Mutations in a nanobody designed against a ribosomal subunit interface protein

The target was a ribosomal subunit interface protein from candidate-phyla bacteria, or possibly one domain of it. The site lay mainly on its beta strands, where hydrophobic and charged side chains sat close together, and extended into neighboring loops.

Target sequence: MKITIKGHKQLKISPDLRSYVEEKIRKYEPLIKEPAICEVLLEDVNGPKGGLDKVVKITLILPELKNPIFICERSSDFFGSIDLAQDRLEQQVLKYKEQIKIGTRYPKKYFLEKEFNKEEER

Starting nanobody (VHH) sequence: QVQLVESGGGLVQAGGSLRLSCAASGSIEGISLMGWYRQAPGKQRELVAAILISMLTMYADSVKGRFTLSRDNAKNTVYLQMNSLKPEDTAVYYCNVLSDNQYWGQGTQVTVSS

Folding the sequences together gives this model.
């Protein structure tokens, strides 16, 4: 599974935070059929509450589904937001696994087309 | 809230071309995905093409080499250039945008006659 982690508005992502995100997501990689794309967007927003400004967005595109899986969680720190997002991701991945067992066809091959630019990490 | 303005659909002969566009406005900070799904009568909605903020793009194999997805980040607009159209491409095409939530366009009919 291709995983990309980005910060919005040039938010810098520490190596510890990046490793934490990857650890939490790659846990589910064995349950997911290829091709699949996962992109994680981290945002630090100015909210009315100040302390709930760390947003994590997970987009997972799976060819068998009629919709992308989209998860958006927020809390007072990115590690906490990632924990919340992982809980939702687990539920969605288990639901996906049940759908492919019940006989959702995999009728069409999908392919990836895009070159990673230098500002982004793989 | 995000507003989507879709355009470019219509009736075209096989082998012809159409260009779909979808412009997003409103609360457009942090758009994670822009893309197109389609649904033919009696079929499930399927992914046609999607582009992520990383510019990574996924295409359905059935449209490979014929359709090109591009994204104009300055205008928050995604374009689907559809060339060498076939009757099998006949469907309602839906713009899909992920930002603070998931948003869908109203749908644009594309009809390809033989």
């Amino acid at each position: 599974m291709k995983i990309t982690i980005k910060g919005h508005k040039q938010l810098k992502i520490s190596p510890d935070l990046r490793s934490y995100v990857e650890e939490k997501i790659r846990k589910y990689e064995p349950l997911i059929k290829e091709p699949a794309i996962c992109e994680v967007l981290l945002e630090d927003v100015n909210g009315p509450k100040g302390g709930l400004d760390k947003v994590v967005k997970i987009t997972l595109i799976l060819p068998e589904l009629k919709n992308p899986i989209f998860i958006c969680e927020r809390s007072s720190d990115f590690f906490g937001s990632i924990d919340l997002a992982q809980d939702r991701l687990e539920q969605q991945v288990l639901k996906y696994k049940e759908q492919i067992k019940i006989g959702t066809r995999y009728p069409k091959k999908y392919f990836l087309e895009k070159e990673f630019n230098k500002e982004e990490e793989r | 809230q995000v507003q989507l303005v879709e355009s470019g659909g219509g009736l075209v002969q096989a082998g012809g071309s159409l260009r779909l566009s979808c412009a997003a406005s409103g609360s457009i900070e942090g758009i994670s995905l822009m893309g197109w799904y389609r649904q033919a009568p009696g079929k499930q909605r399927e992914l046609v093409a999607a582009i992520l903020i990383s510019m990574l793009t996924m295409y359905a194999d059935s449209v490979k080499g014929r359709f090109t997805l591009s994204r104009d980040n300055a205008k928050n607009t995604v374009y689907l250039q559809m060339n060498s159209l076939k009757p099998e491409d006949t469907a309602v095409y839906y713009c899909n945008v992920l930002s603070d939530n998931q948003y869908w366009g109203q749908g644009t009919q594309v009809t390809v006659s033989s």

All structures and outcomes here were computed, and none was measured. Residues are numbered sequentially along each chain, without an antibody numbering scheme. Each variant was made from and compared with the current lead, initially the starting nanobody.

The S54E variant, mutated in CDR2, seemed in the predictions to bind less strongly than the current lead. Ser54 had rested against target Thr4 and hydrogen bonded to target Glu39 through both backbone and side chain. Glutamate gained a salt bridge to target Lys6 but lost both bonds, and binder Gly30 lost its backbone bond to target Lys57. The new ion pair apparently did not repay those losses.

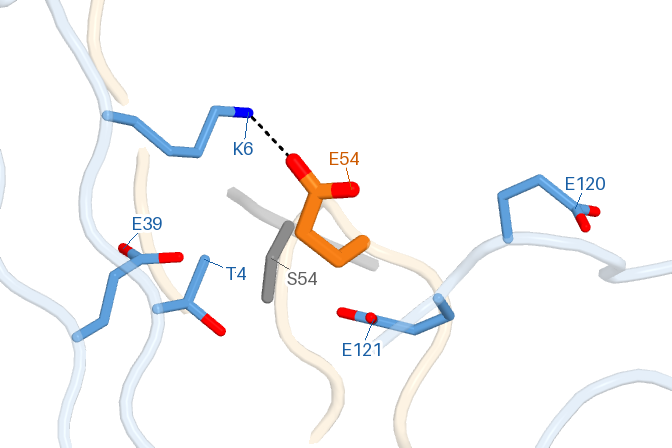
S54E, with the old side chain in gray, the new one in orange, and target residues including Thr4, Lys6 and Glu39 in blue. Here and below, any dashes link polar atoms that lie close in one sampled model; the text counts only contacts that most of the models share.

In simulations of the complex, the S54G variant was predicted to bind less favorably than the current lead. Glycine kept the backbone bond to target Glu39 but gave up the side-chain bond and the contact with target Thr4. This suggested that the serine side chain mattered in itself, although added loop flexibility may also have contributed.

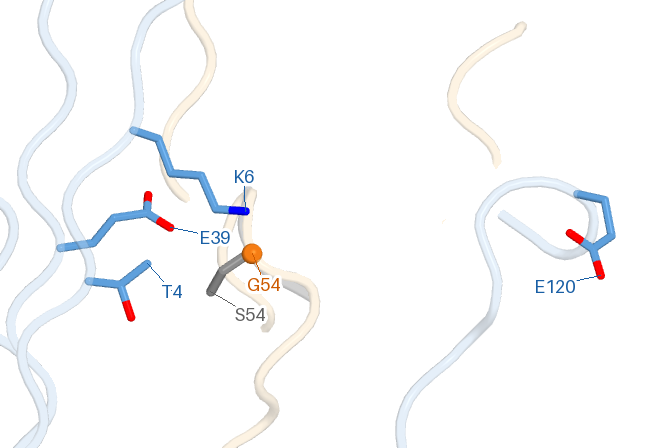
S54G beside target Thr4, Lys6 and Glu39.

S54R was flagged for a large predicted loss of affinity. Arginine only grazed target Thr4 and made neither bond to Glu39, while binder Glu29, Gly30 and Arg45 lost polar contacts elsewhere. A charge complementary to target Glu39 was evidently no substitute for a small hydroxyl group in the right place.

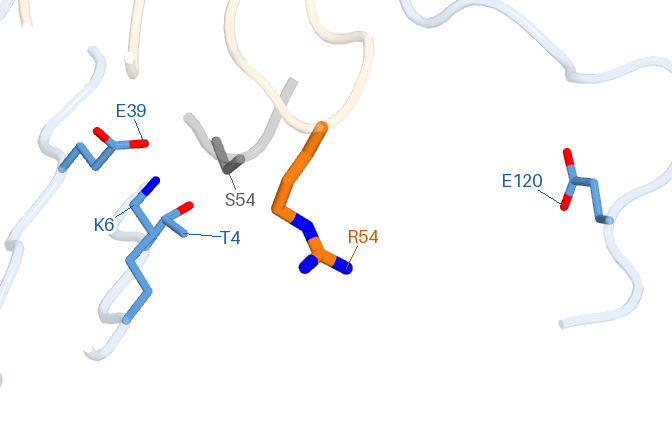
S54R with target Thr4, Lys6 and Glu39.

When L52M was introduced into CDR2, predicted binding held about steady. Leu52 had lain against target Ile37, Glu39 and Ile61, and methionine kept these contacts while also reaching Thr59. Binder Gln44 and Ile53 lost contact with target Lys66 and Lys6, respectively. A similarly sized hydrophobic residue appeared acceptable here, but the current lead kept leucine.

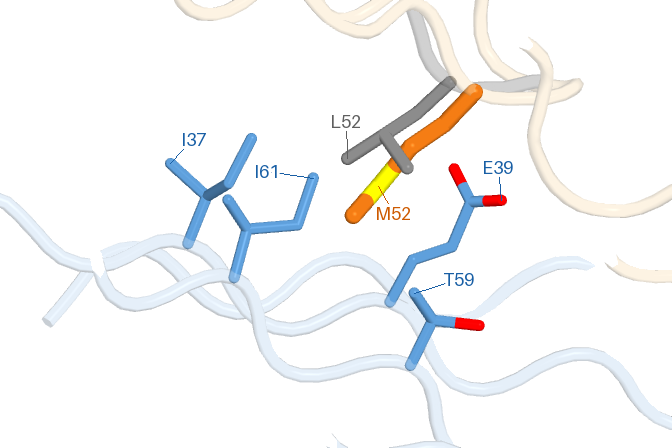
L52M among target Ile37, Glu39, Thr59 and Ile61.

The L33R variant, mutated in CDR1, appeared in the models to bind far less strongly than the current lead. Leu33 had packed against target Thr59 and Ile61. The variant could not be placed reliably, so its contacts were unknown, but burying a long, charged side chain on that uncharged patch would probably be costly.

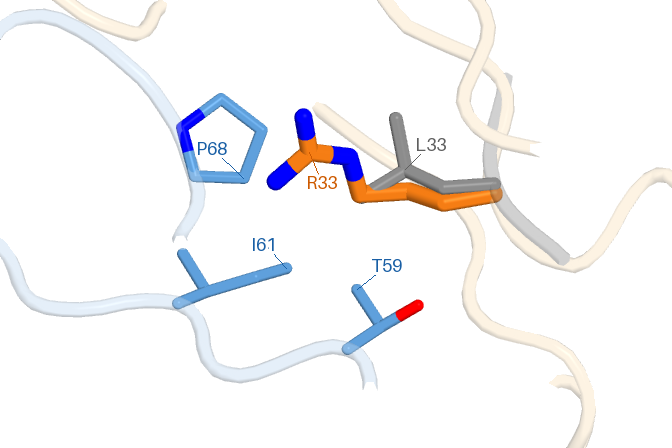
L33R overlaid on the earlier design's pose, with target Thr59, Ile61 and Pro68.

In the simulated complex, the CDR1 variant S32Q was computed to bind less favorably than the current lead. Ser32 had only brushed the target strands, whereas glutamine packed against target Leu41 and Lys57 and hydrogen bonded to Thr59. However, the backbone bond from binder Gly30 to target Lys57 disappeared. The larger residue may have won its contacts at the expense of the loop's fit.

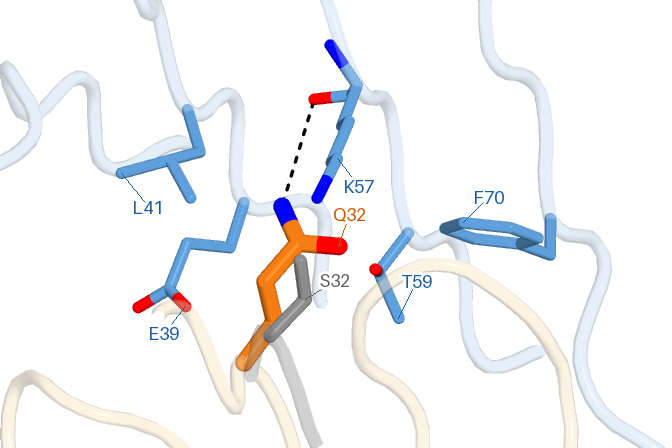
S32Q with target Glu39, Leu41, Lys57, Thr59 and Phe70.

L98V, in CDR3, was flagged for a predicted affinity gain, and this variant became the current lead. Leucine had touched target Thr59, Pro68 and Phe70, while valine touched only Phe70. Binder Gln102 gained a hydrogen bond to the backbone of target Pro68, and binder Glu46 met target Lys108, although binder Gly30 and Ile53 lost contacts with target Lys57 and Lys6. The shorter, branched side chain may have let CDR3 settle more comfortably.

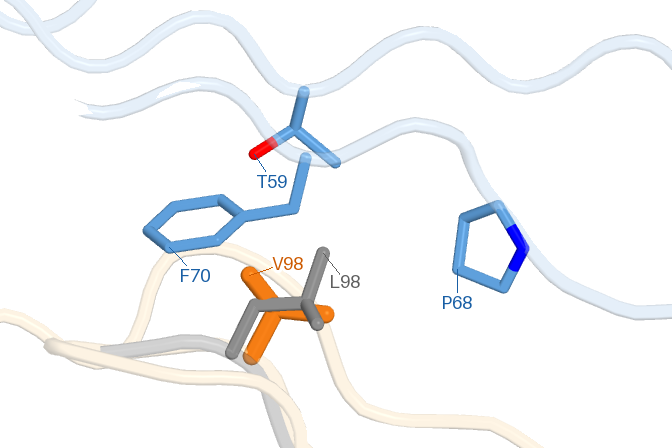
L98V near target Thr59, Pro68 and Phe70.

When E29Q was introduced into CDR1 of the current lead, computed binding was essentially unchanged, and the mutation was not kept. Glu29 had formed a salt bridge with target Lys9, whereas neutral glutamine only skimmed target Lys57. That bridge seemed to contribute little, as is common for ion pairs that compete with water.

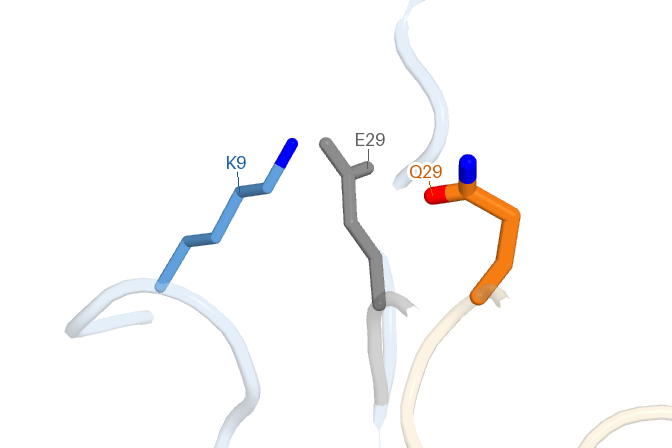
E29Q and target Lys9.

The L56N variant, mutated in CDR2, was predicted to bind about as strongly as the current lead. Leucine had leaned on target Lys2 and Ile37. Asparagine kept the Lys2 contact and hydrogen bonded to target Lys2 and Thr4, while binder Glu46 and Leu47 lost interactions with target Lys108 and Tyr110. Gains and losses may have canceled, and Leu56 stayed.

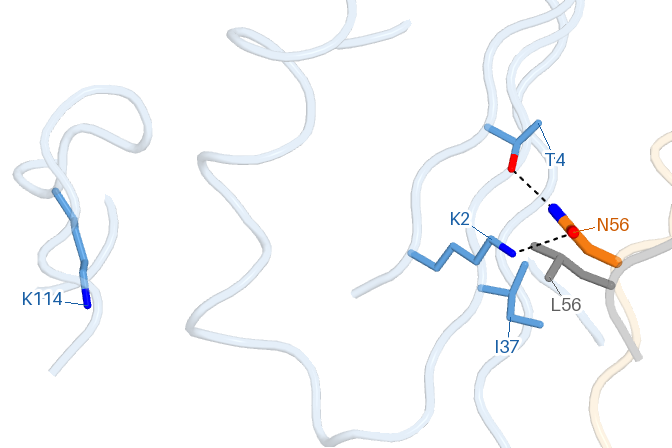
L56N with target Lys2, Thr4, Ile37 and Lys114.

In simulations, the CDR2 variant M58H was predicted to bind more favorably and became the current lead, carrying L98V with it. Methionine had touched target Pro35, Ala36, Ile37, Ile61, Pro63, Tyr110 and Leu112. The more polar, less flexible histidine touched only Ile61, and the nanobody shifted on the target. Binder Glu29 exchanged its salt bridge with target Lys9 for one with Lys57, despite coming near the like-charged target Glu43, and binder Ser32 and Leu33 lost contacts with target Thr59. The gain probably arose from the new arrangement as a whole, since histidine's own packing did not explain it.

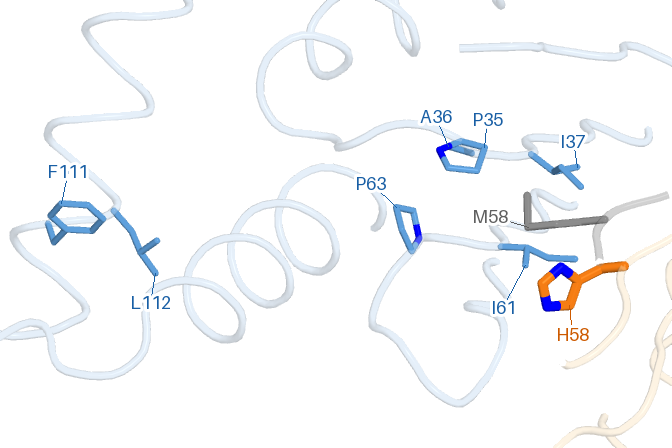
M58H with target residues including Pro35, Ile37, Ile61, Pro63 and Leu112.

S99P, in CDR3, was flagged for a large computed drop in affinity. Ser99 had made a backbone hydrogen bond to target Lys57, whereas proline lay against target Phe70. The nanobody moved, gaining contacts around target Ile61, Lys66 and Pro68 but losing the salt bridge from its Glu29 to target Lys57. Proline restricts the backbone and may have prevented the loop shape needed to engage that lysine.

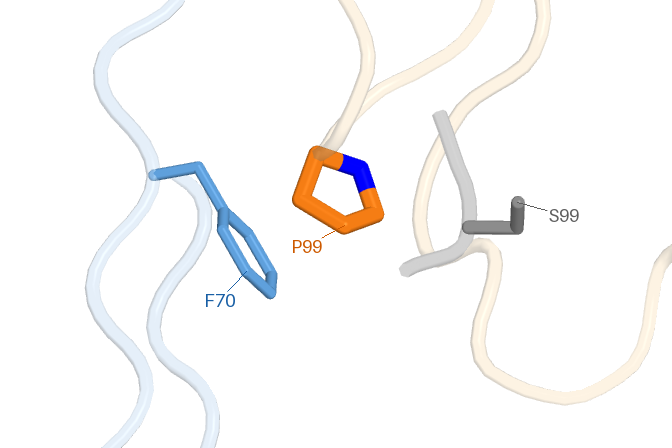
S99P near target Phe70, with the earlier binder overlaid on the variant's pose.

When L33G was introduced, predicted binding declined sharply. In the current lead, Leu33 now sat against target Pro68 and Phe70. No dependable placement emerged for the variant, but removing the side chain presumably left that hydrophobic patch uncovered and loosened CDR1.

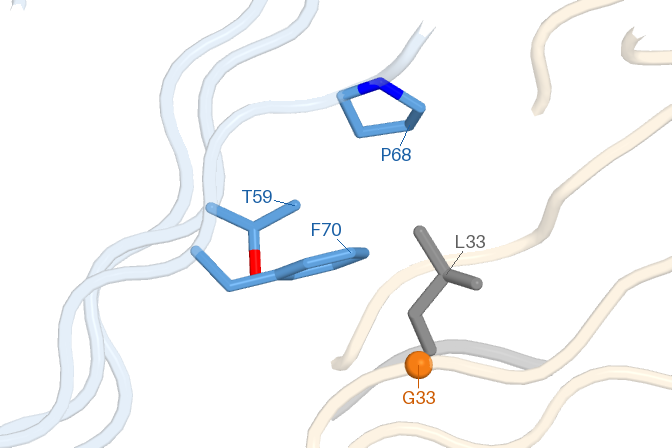
L33G overlaid on the earlier design's pose, with target Thr59, Pro68 and Phe70.

The Q102E variant, mutated in CDR3, seemed in the models to bind less strongly than the current lead. Glutamine had packed against target Phe70, which glutamate scarcely reached. Binder framework residues gained contacts with target Lys66 and Asn67, but binder Glu29 lost its bridge to target Lys57. Because the two side chains are nearly the same size, the likely problem was a negative charge beside the aromatic ring.

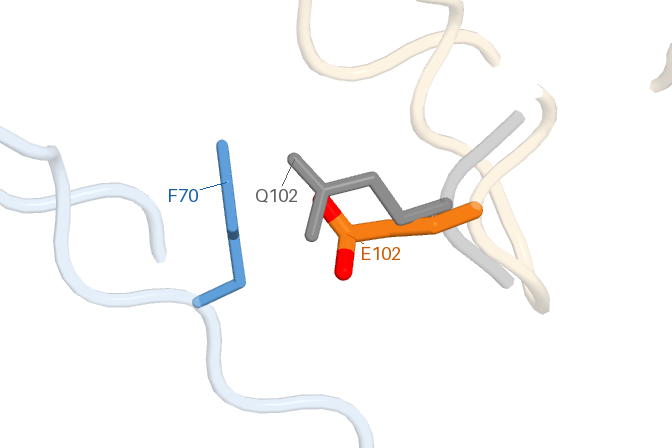
Q102E beside target Phe70.

In the simulated complex, the S99K variant was predicted to bind far less favorably than the current lead. Lysine lost serine's backbone bond to target Lys57, and binder Glu29 switched from that residue back to target Lys9. Bulk or charge repulsion may have been responsible. As with proline, new framework contacts did not make up for the disruption around target Lys57.

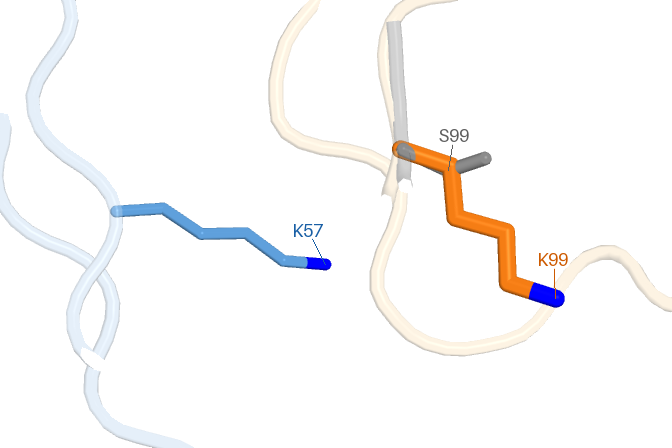
S99K beside target Lys57.

G30F, in CDR1, was flagged for a steep predicted loss of affinity. The backbone of Gly30 had hydrogen bonded to target Glu43 and Lys57. The variant's position on the target was uncertain, but such a close backbone approach probably left no room for a phenyl ring.

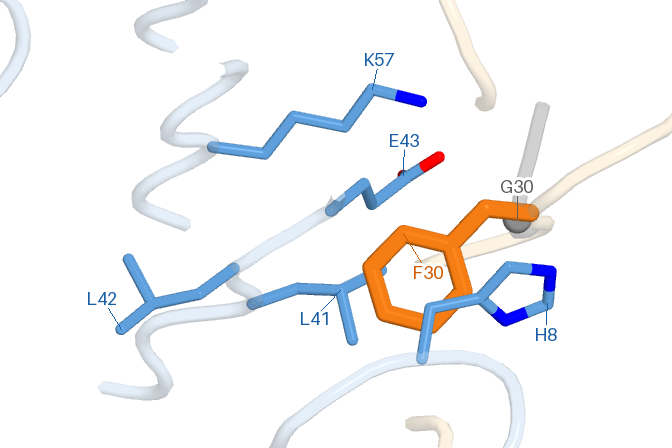
G30F overlaid on the earlier design's pose, with target His8, Leu41, Glu43 and Lys57.

When G30Y was introduced, modeled binding also fell steeply, again without a trustworthy structure of the complex. Tyrosine's hydroxyl offered no apparent replacement for the glycine backbone bonds. Both aromatic variants were consistent with a need for glycine's small size or its unusual backbone freedom.

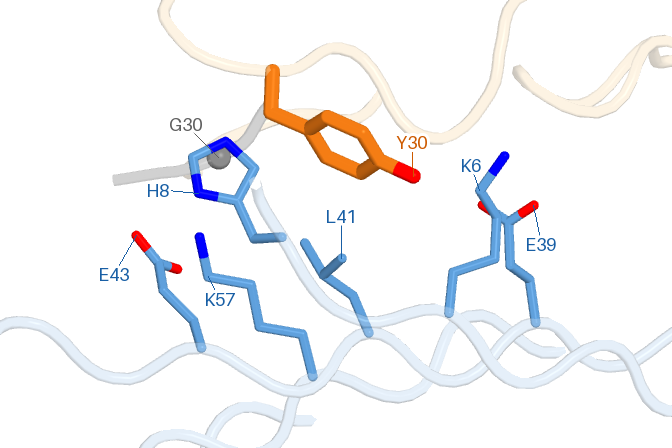
G30Y with target residues including His8, Leu41, Glu43 and Lys57.

The L33R variant, this time built on L98V and M58H, was predicted to bind far less strongly than the current lead. Leucine's partners were now target Pro68 and Phe70, and arginine again gave no reliable binding mode. Together with L33G, this suggested that the position needed hydrophobic packing of moderate size.

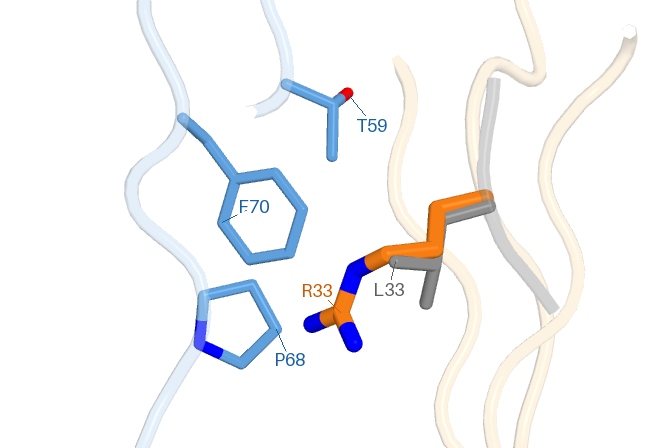
L33R overlaid on the earlier design's pose, with target Thr59, Pro68 and Phe70.

In simulations, the CDR2 variant L52R was computed to bind far less favorably than the current lead. Leu52 had rested against target Glu39, which might seem a natural partner for arginine, yet no convincing complex emerged. Since methionine had been tolerated earlier, the position probably suited a nonpolar side chain, with target Ile37 and Ile61 close by.

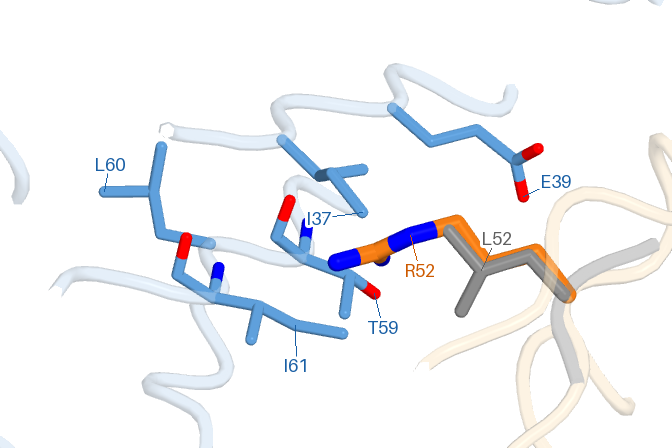
L52R overlaid on the earlier design's pose, with target Ile37, Glu39, Thr59 and Ile61.

The best design overall carried L98V and M58H. It was predicted to bind far better than the starting nanobody, and its interface was modeled with confidence.

Final sequence: QVQLVESGGGLVQAGGSLRLSCAASGSIEGISLMGWYRQAPGKQRELVAAILISMLTHYADSVKGRFTLSRDNAKNTVYLQMNSLKPEDTAVYYCNVVSDNQYWGQGTQVTVSS

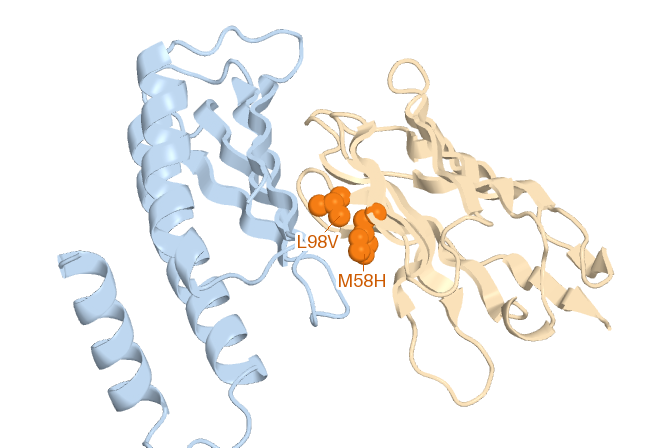
The final complex, with the target in pale blue, the binder in pale orange, and the side chains from L98V and M58H as orange spheres.

Overall, the predictions favored a binder that brought its loop backbones close to the target's charged side chains. Binder Gly30 bonded to target Glu43 and Lys57, binder Ser99 to Lys57, and binder Ile53 and Ser54 to target Glu39, with the Ser54 hydroxyl adding a bond of its own. Glycine at 30 and serine at 54 and 99 outperformed every replacement tried. Binder Glu29 bridged to target Lys57 and Arg74 in the final pose, although its charge was tested only in the earlier one, where it seemed dispensable.

Around these polar contacts, the predictions favored modestly sized, uncharged packing residues: Leu33, Val98 and Gln102 against target Phe70, leucine or methionine at binder position 52, and His58 against target Ile61. They disfavored arginine at binder positions 33, 52 and 54, glycine at 33 and 54, glutamate at 54 and 102, aromatic rings at 30, and proline or lysine at 99. Extra contacts or a nearby opposite charge were poor guides on their own, since both retained mutations touched less of the target than the residues they replaced.